# Antibody Fv Variants Against Ribosome-Binding Factor A

The starting design was an antibody Fv modelled on a largely helical surface of ribosome-binding factor A from a Deltaproteobacteria bacterium. Every structure, and every verdict on binding, was computed rather than measured.

Target: MPDERQEARRIIAEVARAVDRRLAVEVRELPGGERLQLVLTHGIHHTQTEVPVASVLSAAESPMARNELRLRVKRATDTMLFKPMPDHRLADVKPVPPPGGQSSFRSPRGRGGR

Starting design: VH: QVQLQESGPGLVKPSETLSLTCTVSGFPVSDYFWHWVRQAPGKGLEWLGVIDGEGNPTYNTPFTSRLTISVDTSKNQFSLKLSSVTAADTAVYYCARRDSIWALHWGQGTLVTVSS VL: EIVLTQSPDFQSVTPKEKVTITCRASQSIKKFLHWYQQKPDQSPKLLIKHATTLESGIPSRFSGSGSGTDFTLTINSLEAEDAATYYCQQLYDNPLTFGQGTKLEIK

Predicted structure:
Amino acid sequence: MPDERQEARRIIAEVARAVDRRLAVEVRELPGGERLQLVLTHGIHHTQTEVPVASVLSAAESPMARNELRLRVKRATDTMLFKPMPDHRLADVKPVPPPGGQSSFRSPRGRGGR
Amino acid sequence: QVQLQESGPGLVKPSETLSLTCTVSGFPVSDYFWHWVRQAPGKGLEWLGVIDGEGNPTYNTPFTSRLTISVDTSKNQFSLKLSSVTAADTAVYYCARRDSIWALHWGQGTLVTVSS
Amino acid sequence: EIVLTQSPDFQSVTPKEKVTITCRASQSIKKFLHWYQQKPDQSPKLLIKHATTLESGIPSRFSGSGSGTDFTLTINSLEAEDAATYYCQQLYDNPLTFGQGTKLEIK
């Protein structure tokens, strides 16, 4: 319960740098305090993913936990940078704005009004 | 109350495919890691693999050629298929939820017998 | 892969006595070790997480200690209901592995 959030931010930043040197990460706390939202930015592209705080803290010491965090960040980054764009969808796609501080990005929790 | 419930045939013939489903209540399948572990009669616990809520599996090495784990978020379920079974695959099969500190929370288990 | 070796394989014990079960890892797993209790015809139940932390609802007579390669589960005053097989498990690295188990019986 000490500065676990600060430690988690440090670990995420370290993992993100290892995935891609140009990757920027903003970490936001979700309601309930057990999960974090990672907002990933690479140039003009951005995306987001969620991880449990405890999983992030384990990544400092456990190779299994670290590899799982690295793969989550890498998959989100690769999807953001390399996903094929369907021709018919280019005109309809808007950039995802940076999160406004609400935790409604997870659709199931949006129904609960959190 | 959180519940993990394994279901599937209790008897499977050699060379066929063992198929099990774990039905999850109380936790969204998309939010966690889900494990399959088995226990042969009178023996210890053997880890088969894990799948995350996005459908990305990791398998224990001896099973990589025969094992498929999948997730169905619409039914809040995850599944196991083990192909080309032999008598050595007779076991109680457990599904389990991994919590944020990497501990497992187990279903009740289902016995699968591989016999002619 | 990381091998977990438990000792003893079997122990017959008198109620109220102190019981000690050990788990040795083939390499350092830091504190990434959990202990489970499995009674006959039941699924495993989590007792101790991260080597030393007692799971909610588990009696305080259970405790865990150790880090690195050597770990101990202690039952400080054995009750009849503690007759079970106990497993250690590591989540330090893939593949996930378990100790072979320690069966406790009551005299």
């Amino acid at each position: 319960m000490p500065d676990e959030r600060q430690e988690a931010r440090r670990i995420i930043a370290e993992v993100a740098r290892a995935v891609d040197r140009r990757l920027a990460v903003e970490v936001r706390e979700l309601p309930g305090g057990e999960r974090l939202q990672l907002v990933l930015t690479h140039g003009i592209h951005h995306t987001q993913t969620e991880v449990p705080v405890a999983s992030v803290l384990s990544a400092a010491e456990s190779p299994m936990a670290r590899n799982e965090l690295r793969l989550r960040v890498k998959r989100a980054t690769d999807t953001m940078l390399f996903k094929p764009m369907p021709d018919h969808r280019l005109a309809d796609v808007k950039p995802v704005p940076p999160p406004g501080g609400q935790s409604s990005f997870r659709s199931p929790r949006g129904r609960g009004g959190r | 109350q959180v519940q993990l419930q394994e279901s599937g045939p209790g008897l499977v013939k050699p060379s066929e495919t063992l198929s099990l489903t774990c039905t999850v209540s109380g936790f969204p399948v998309s939010d966690y890691f889900w494990h399959w572990v088995r226990q042969a009669p009178g023996k210890g616990l053997e880890w088969l693999g894990v799948i995350d809520g996005e459908g990305n599996p990791t398998y224990n090495t001896p099973f990589t050629s025969r094992l498929t784990i999948s997730v169905d978020t619409s039914k809040n379920q995850f599944s196991l298929k083990l192909s080309s079974v032999t008598a050595a695959d007779t076991a109680v099969y457990y599904c389990a939820r991994r919590d944020s500190i990497w501990a497992l929370h187990w279903g009740q288990g289902t016995l699968v017998t591989v016999s002619s | 892969e990381i091998v977990l070796t438990q000792s003893p394989d079997f122990q017959s014990v008198t109620p109220k006595e102190k019981v000690t079960i050990t788990c040795r890892a083939s390499q350092s797993i830091k504190k990434f070790l959990h202990w489970y209790q499995q009674k006959p015809d039941q699924s495993p139940k989590l007792l101790i997480k991260h080597a030393t932390t007692l799971e909610s609802g588990i009696p305080s007579r259970f405790s865990g200690s150790g880090s690195g390669t050597d770990f101990t589960l202690t039952i400080n005053s054995l009750e009849a209901e503690d007759a079970a097989t106990y497993y250690c498990q590591q989540l330090y690295d893939n593949p996930l592995t378990f100790g072979q188990g320690t069966k406790l019986e009551i005299k």

Numbering is sequential along each chain, and binder residues are marked VH or VL. At the outset, VH Asp52, Glu54 and Arg98 formed salt bridges with target Arg75, Arg72 and Glu68, respectively. VH Trp102 lay against target Ser58, Met64, Ala65 and Glu68, while the VL loops covered target Glu61 through Met64.

1. Compared with the starting design, the binder carrying VH p.Gly53Ile, p.Asn56Trp and p.Arg98His showed a large gain in predicted affinity and became the incumbent. In a new pose, VH Ile53 met target Leu71, Arg72 and Arg75, where glycine had made no lasting contact. VH Trp56 exchanged target Arg75 for Val96, Pro97 and Pro98, and VH His98 held target Glu68 by a hydrogen bond instead of a salt bridge. Added nonpolar contact probably helped, although no replacement was isolated.

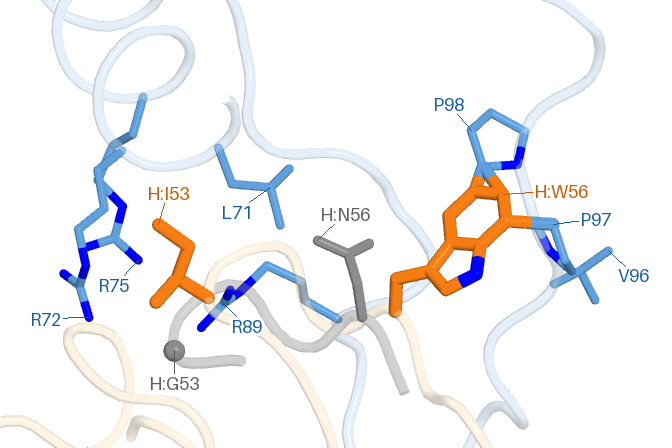
VH p.Asn56Trp and p.Gly53Ile near target Leu71, Arg72, Arg75 and Val96 to Pro98, with old side chains gray, new ones orange and target residues blue. Dashes in these pictures mark polar contacts in a single prediction; a bond that most other predictions lack is treated as absent in the text.

2. The modelled complex suggested that VH p.Glu54Asp with VL p.Leu96Trp loosened binding, and the incumbent stayed. The shorter acid paired with target Arg75 as well as Lys74 but left Leu71, while the tryptophan, like leucine, touched target Met64. The pose shifted and VH Asp31 lost its salt bridge to target Arg75, perhaps offsetting the new pairing.

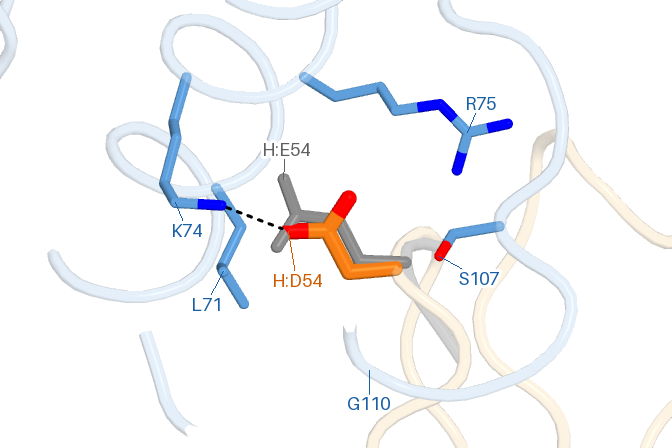
VH p.Glu54Asp near target Leu71, Lys74 and Arg75.

3. In the variant with VH p.Asp52Gly and VL p.Asp93Tyr, the predicted hold on the target was far weaker. The aspartates had rested against target Leu71 and Pro63, respectively. The variant could not be placed reliably, leaving the cause unresolved.

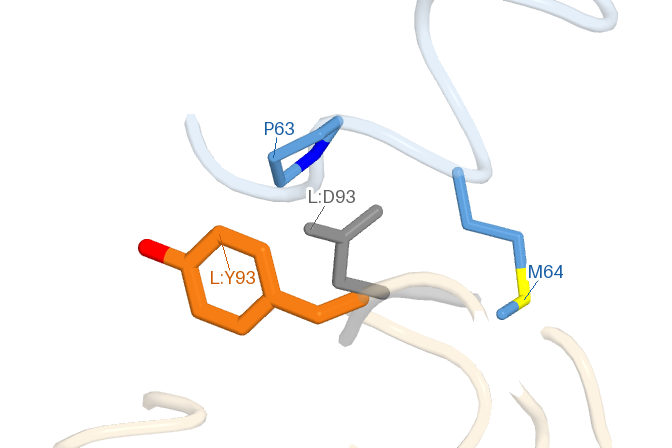
VL p.Asp93Tyr, overlaid on the incumbent's pose, near target Pro63 and Met64.

4. The binder with VH p.Pro57Trp was predicted to underperform the incumbent by a wide margin. The proline had lain against target Pro95, and no dependable pose emerged with tryptophan. Proline restricts the backbone, so its loss may have disturbed CDR-H2, or the indole may have been too bulky.

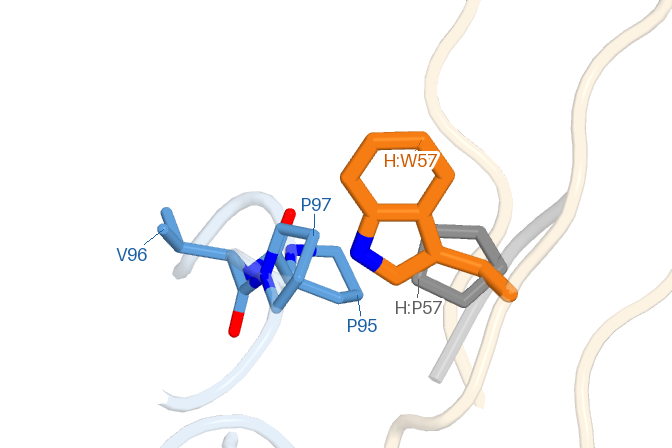
VH p.Pro57Trp, overlaid on the incumbent's pose, near target Pro95, Val96 and Pro97.

5. Under VH p.Ser30Asp, the interface was expected to become much weaker. The serine's backbone hydrogen bond to target Arg75 disappeared, and aspartate found no stable partner. Neighbouring VH Asp31 also lost its salt bridge to that arginine, suggesting that a second acid unsettled this part of CDR-H1.

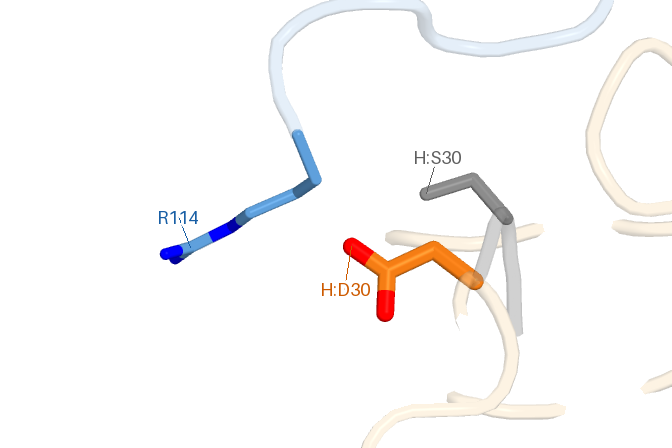
VH p.Ser30Asp, shown with target Arg114.

6. Combining VH p.Ile53Gln and p.His98Asn with VL p.Lys30His yielded a binder computed to grip far less firmly than the incumbent. The original residues had engaged three parts of the target: the Leu71, Arg72 and Arg75 patch, Glu68, and Glu61. No trustworthy pose showed which contacts survived.

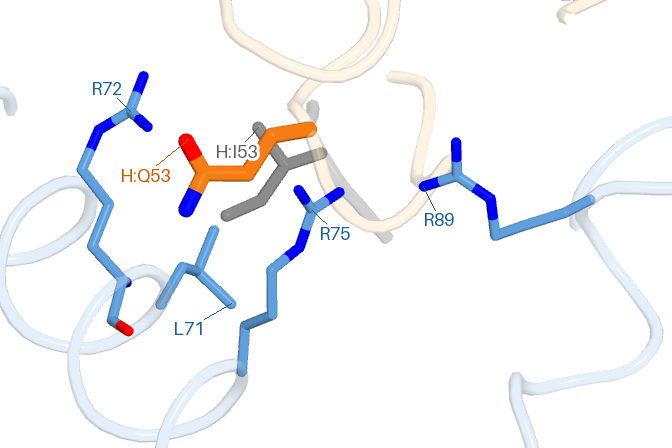
VH p.Ile53Gln, overlaid on the incumbent's pose, near target Leu71, Arg72 and Arg75.

7. Relative to the incumbent, the binder carrying VH p.Tyr59Phe showed essentially no change in predicted affinity and was not kept. Tyrosine had only grazed target Lys94 and Pro95, and phenylalanine made no persistent contact, so the hydroxyl appeared to contribute little.

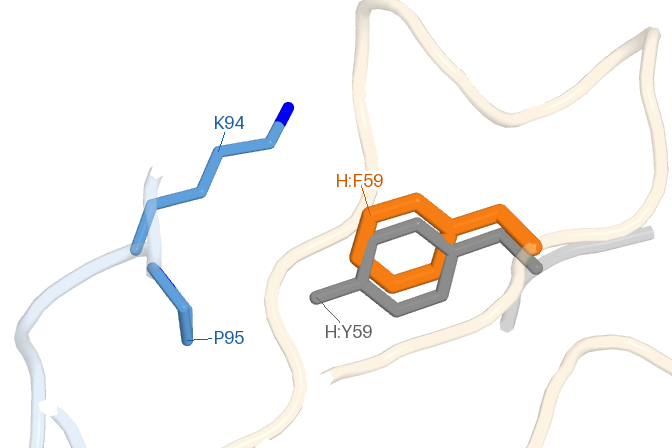
VH p.Tyr59Phe near target Lys94 and Pro95.

8. Modelling suggested that VH p.Ser30Thr with VL p.Phe32Arg and p.Leu96Phe greatly loosened binding. The serine had bonded to target Arg75, the phenylalanine had covered target Ser58, Glu61 and Ser62, and the leucine had touched target Met64. Trading an aromatic face for a flexible cation may have been costly, but the pose was too uncertain to tell.

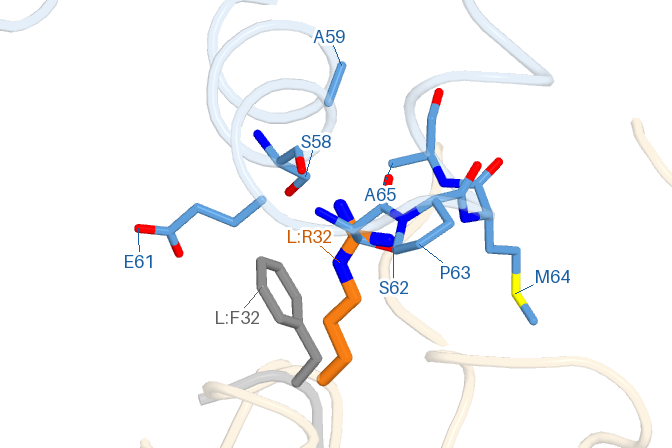
VL p.Phe32Arg, overlaid on the incumbent's pose, near target Ser58, Glu61 and Ser62.

9. With VH p.Ile53Gln alone, the binder's computed hold was far weaker. Isoleucine had nestled among target Leu71, Arg72 and Arg75, whereas glutamine merely brushed Arg72. As the pose moved, VH Ser30 and Asp31 lost their bonds to the target arginines. This patch, formed by a leucine and probably the arginines' aliphatic stems, seemed to prefer a branched hydrocarbon to an amide.

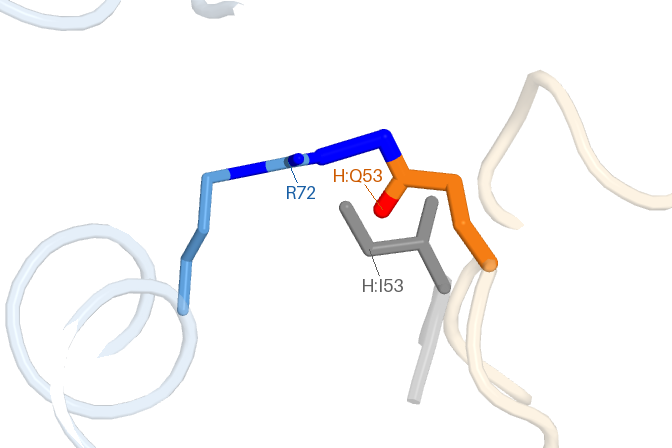
VH p.Ile53Gln near target Arg72.

10. The binder with VH p.Ile101Phe was predicted to outbind the incumbent, and succeeded it. Isoleucine had scarcely reached target Ala54, and phenylalanine had no consistent partner, so local contacts did not explain the gain. The effect may have been indirect: a shift brought VH Phe33 onto target Met64 and Leu71, although other contacts were lost.

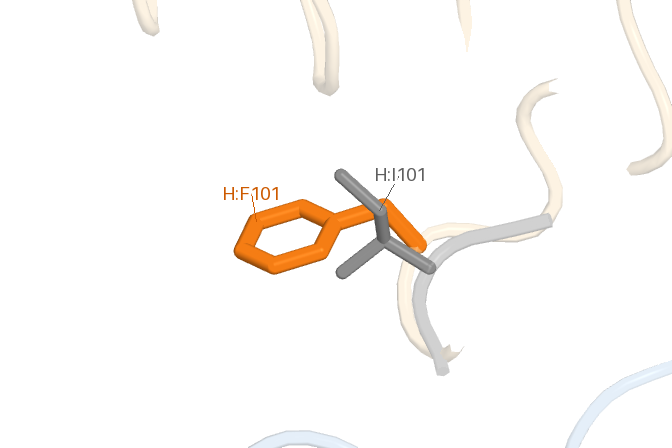
VH p.Ile101Phe, with no target residue close enough to be drawn.

11. Under VH p.Tyr32Asp and VL p.Leu91Gly, the modelled interface became stronger, and both replacements were carried forward. Where tyrosine had skimmed target Arg72, aspartate formed a salt bridge, despite lying near the like charge of target Glu68. Glycine gave up most of leucine's contact with target Met64. The ion pair was a plausible source of the gain, but neither replacement was tested alone.

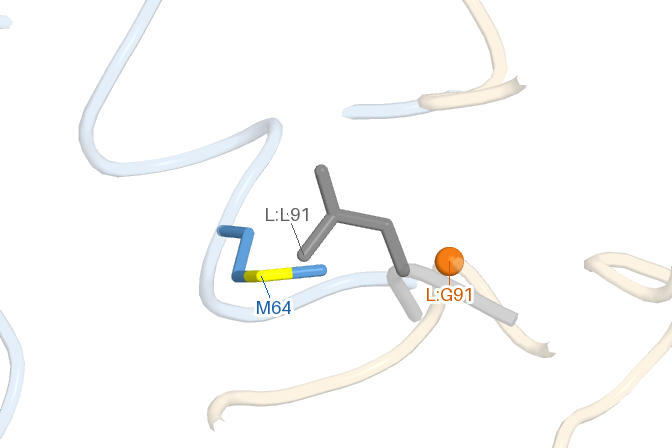
VL p.Leu91Gly near target Met64.

12. Together, VH p.Trp56Asn and p.Trp102Lys yielded a binder predicted to grip about as firmly as the incumbent, which was retained. Asparagine lost the indole's contacts with target His88 and Pro98. Lysine still lay along target Met64 and Ala65, and replaced a hydrogen bond to target Glu68 with a salt bridge. Either the effects cancelled or neither ring was essential.

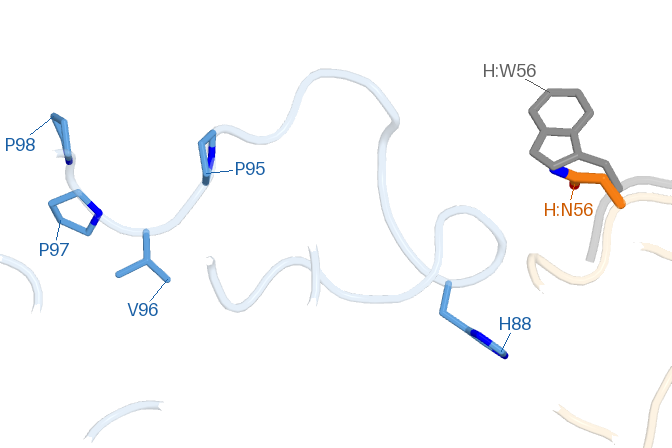
VH p.Trp56Asn near target His88 and Pro95 to Pro98.

13. Against the incumbent, the binder carrying VH p.Ile53Glu and VL p.Gly91Phe showed a large loss of computed affinity. No credible pose was obtained. Despite the nearby target arginines, glutamate may have suited the patch at target Leu71 as poorly as glutamine had, though added bulk near target Ser62 and Met64 could also have interfered.

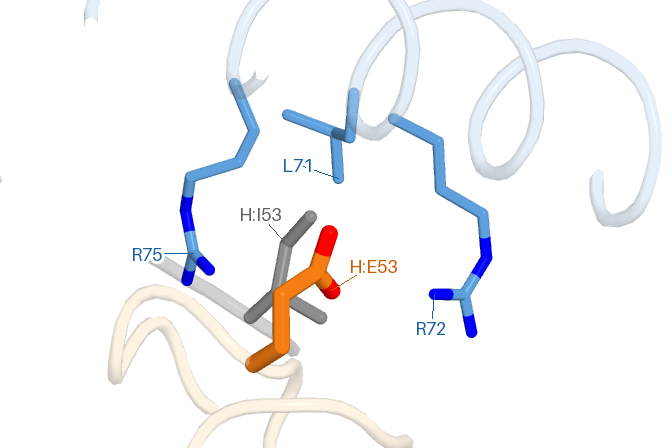
VH p.Ile53Glu, overlaid on the incumbent's pose, near target Leu71, Arg72 and Arg75.

14. The modelled complex suggested that VL p.Asp93His with p.Asn94Met loosened binding. Histidine lost aspartate's contact with target Pro63 and only just reached target Met64, which methionine touched as asparagine had. The pose also shifted, costing VH Asp31 its backbone hydrogen bond to target Arg72, so the penalty may have extended beyond CDR-L3.

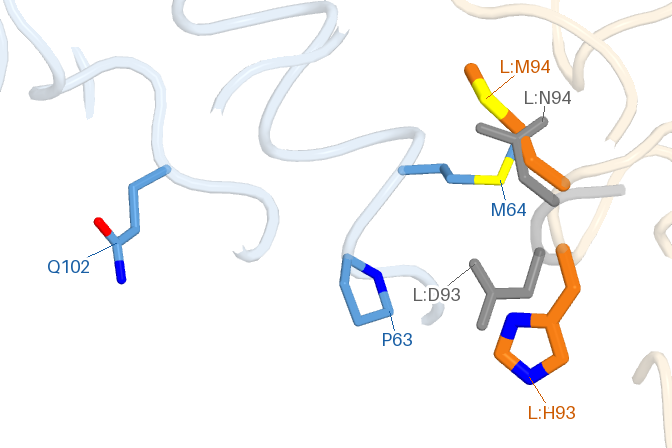
VL p.Asp93His and p.Asn94Met near target Pro63, Met64 and Gln102.

15. In the variant with VH p.Glu54Phe and p.Phe101Ser, the predicted hold was about unchanged, and the incumbent remained. VH Phe54 gave up a salt bridge to target Lys74 but removed a like charge near Asp78 and lay against target Leu71, Lys74, Arg75 and Pro86. VH Ser101 lost the contact with target Ala54 that phenylalanine had by then acquired. These gains and losses may have balanced.

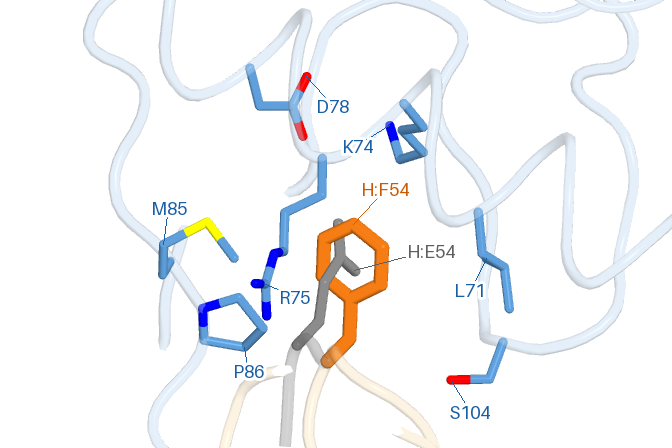
VH p.Glu54Phe near target Leu71, Lys74, Arg75, Asp78 and Pro86.

The best design was the incumbent from round 11, predicted with a confident interface to bind far better than the start. It carried VH p.Tyr32Asp, p.Gly53Ile, p.Asn56Trp, p.Arg98His and p.Ile101Phe, together with VL p.Leu91Gly.

Final design: VH: QVQLQESGPGLVKPSETLSLTCTVSGFPVSDDFWHWVRQAPGKGLEWLGVIDIEGWPTYNTPFTSRLTISVDTSKNQFSLKLSSVTAADTAVYYCARHDSFWALHWGQGTLVTVSS VL: EIVLTQSPDFQSVTPKEKVTITCRASQSIKKFLHWYQQKPDQSPKLLIKHATTLESGIPSRFSGSGSGTDFTLTINSLEAEDAATYYCQQGYDNPLTFGQGTKLEIK

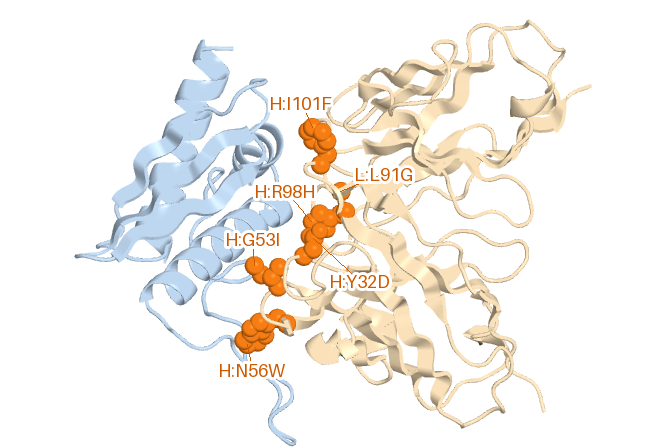
The final complex, with the target pale blue, the binder pale orange and side chains that differ from the start as orange spheres.

Overall, the predictions favored a branched nonpolar side chain at VH 53 against target Leu71, Arg72 and Arg75, supported by serine at VH 30 and acids at VH 31 and 32 that paired with the arginines. Target Glu68 took polar partners at VH 98 and 102, while target Glu61 through Met64 was covered by aromatic VL Phe32 and Tyr92 along with VL Asp93, Asn94 and Leu96. Phenylalanine was preferred to isoleucine at VH 101. There was some latitude at VH 59 and, in paired replacements, at VH 54, 56, 101 and 102.

The clearest things to avoid were glutamine at VH 53, aspartate at VH 30 and tryptophan in place of VH Pro57. Glutamate at VH 53, arginine at VL 32 and aromatic rings at VL 91, 93 or 96 also appeared in designs predicted to bind more weakly, but only alongside other replacements, so the case against each was less certain.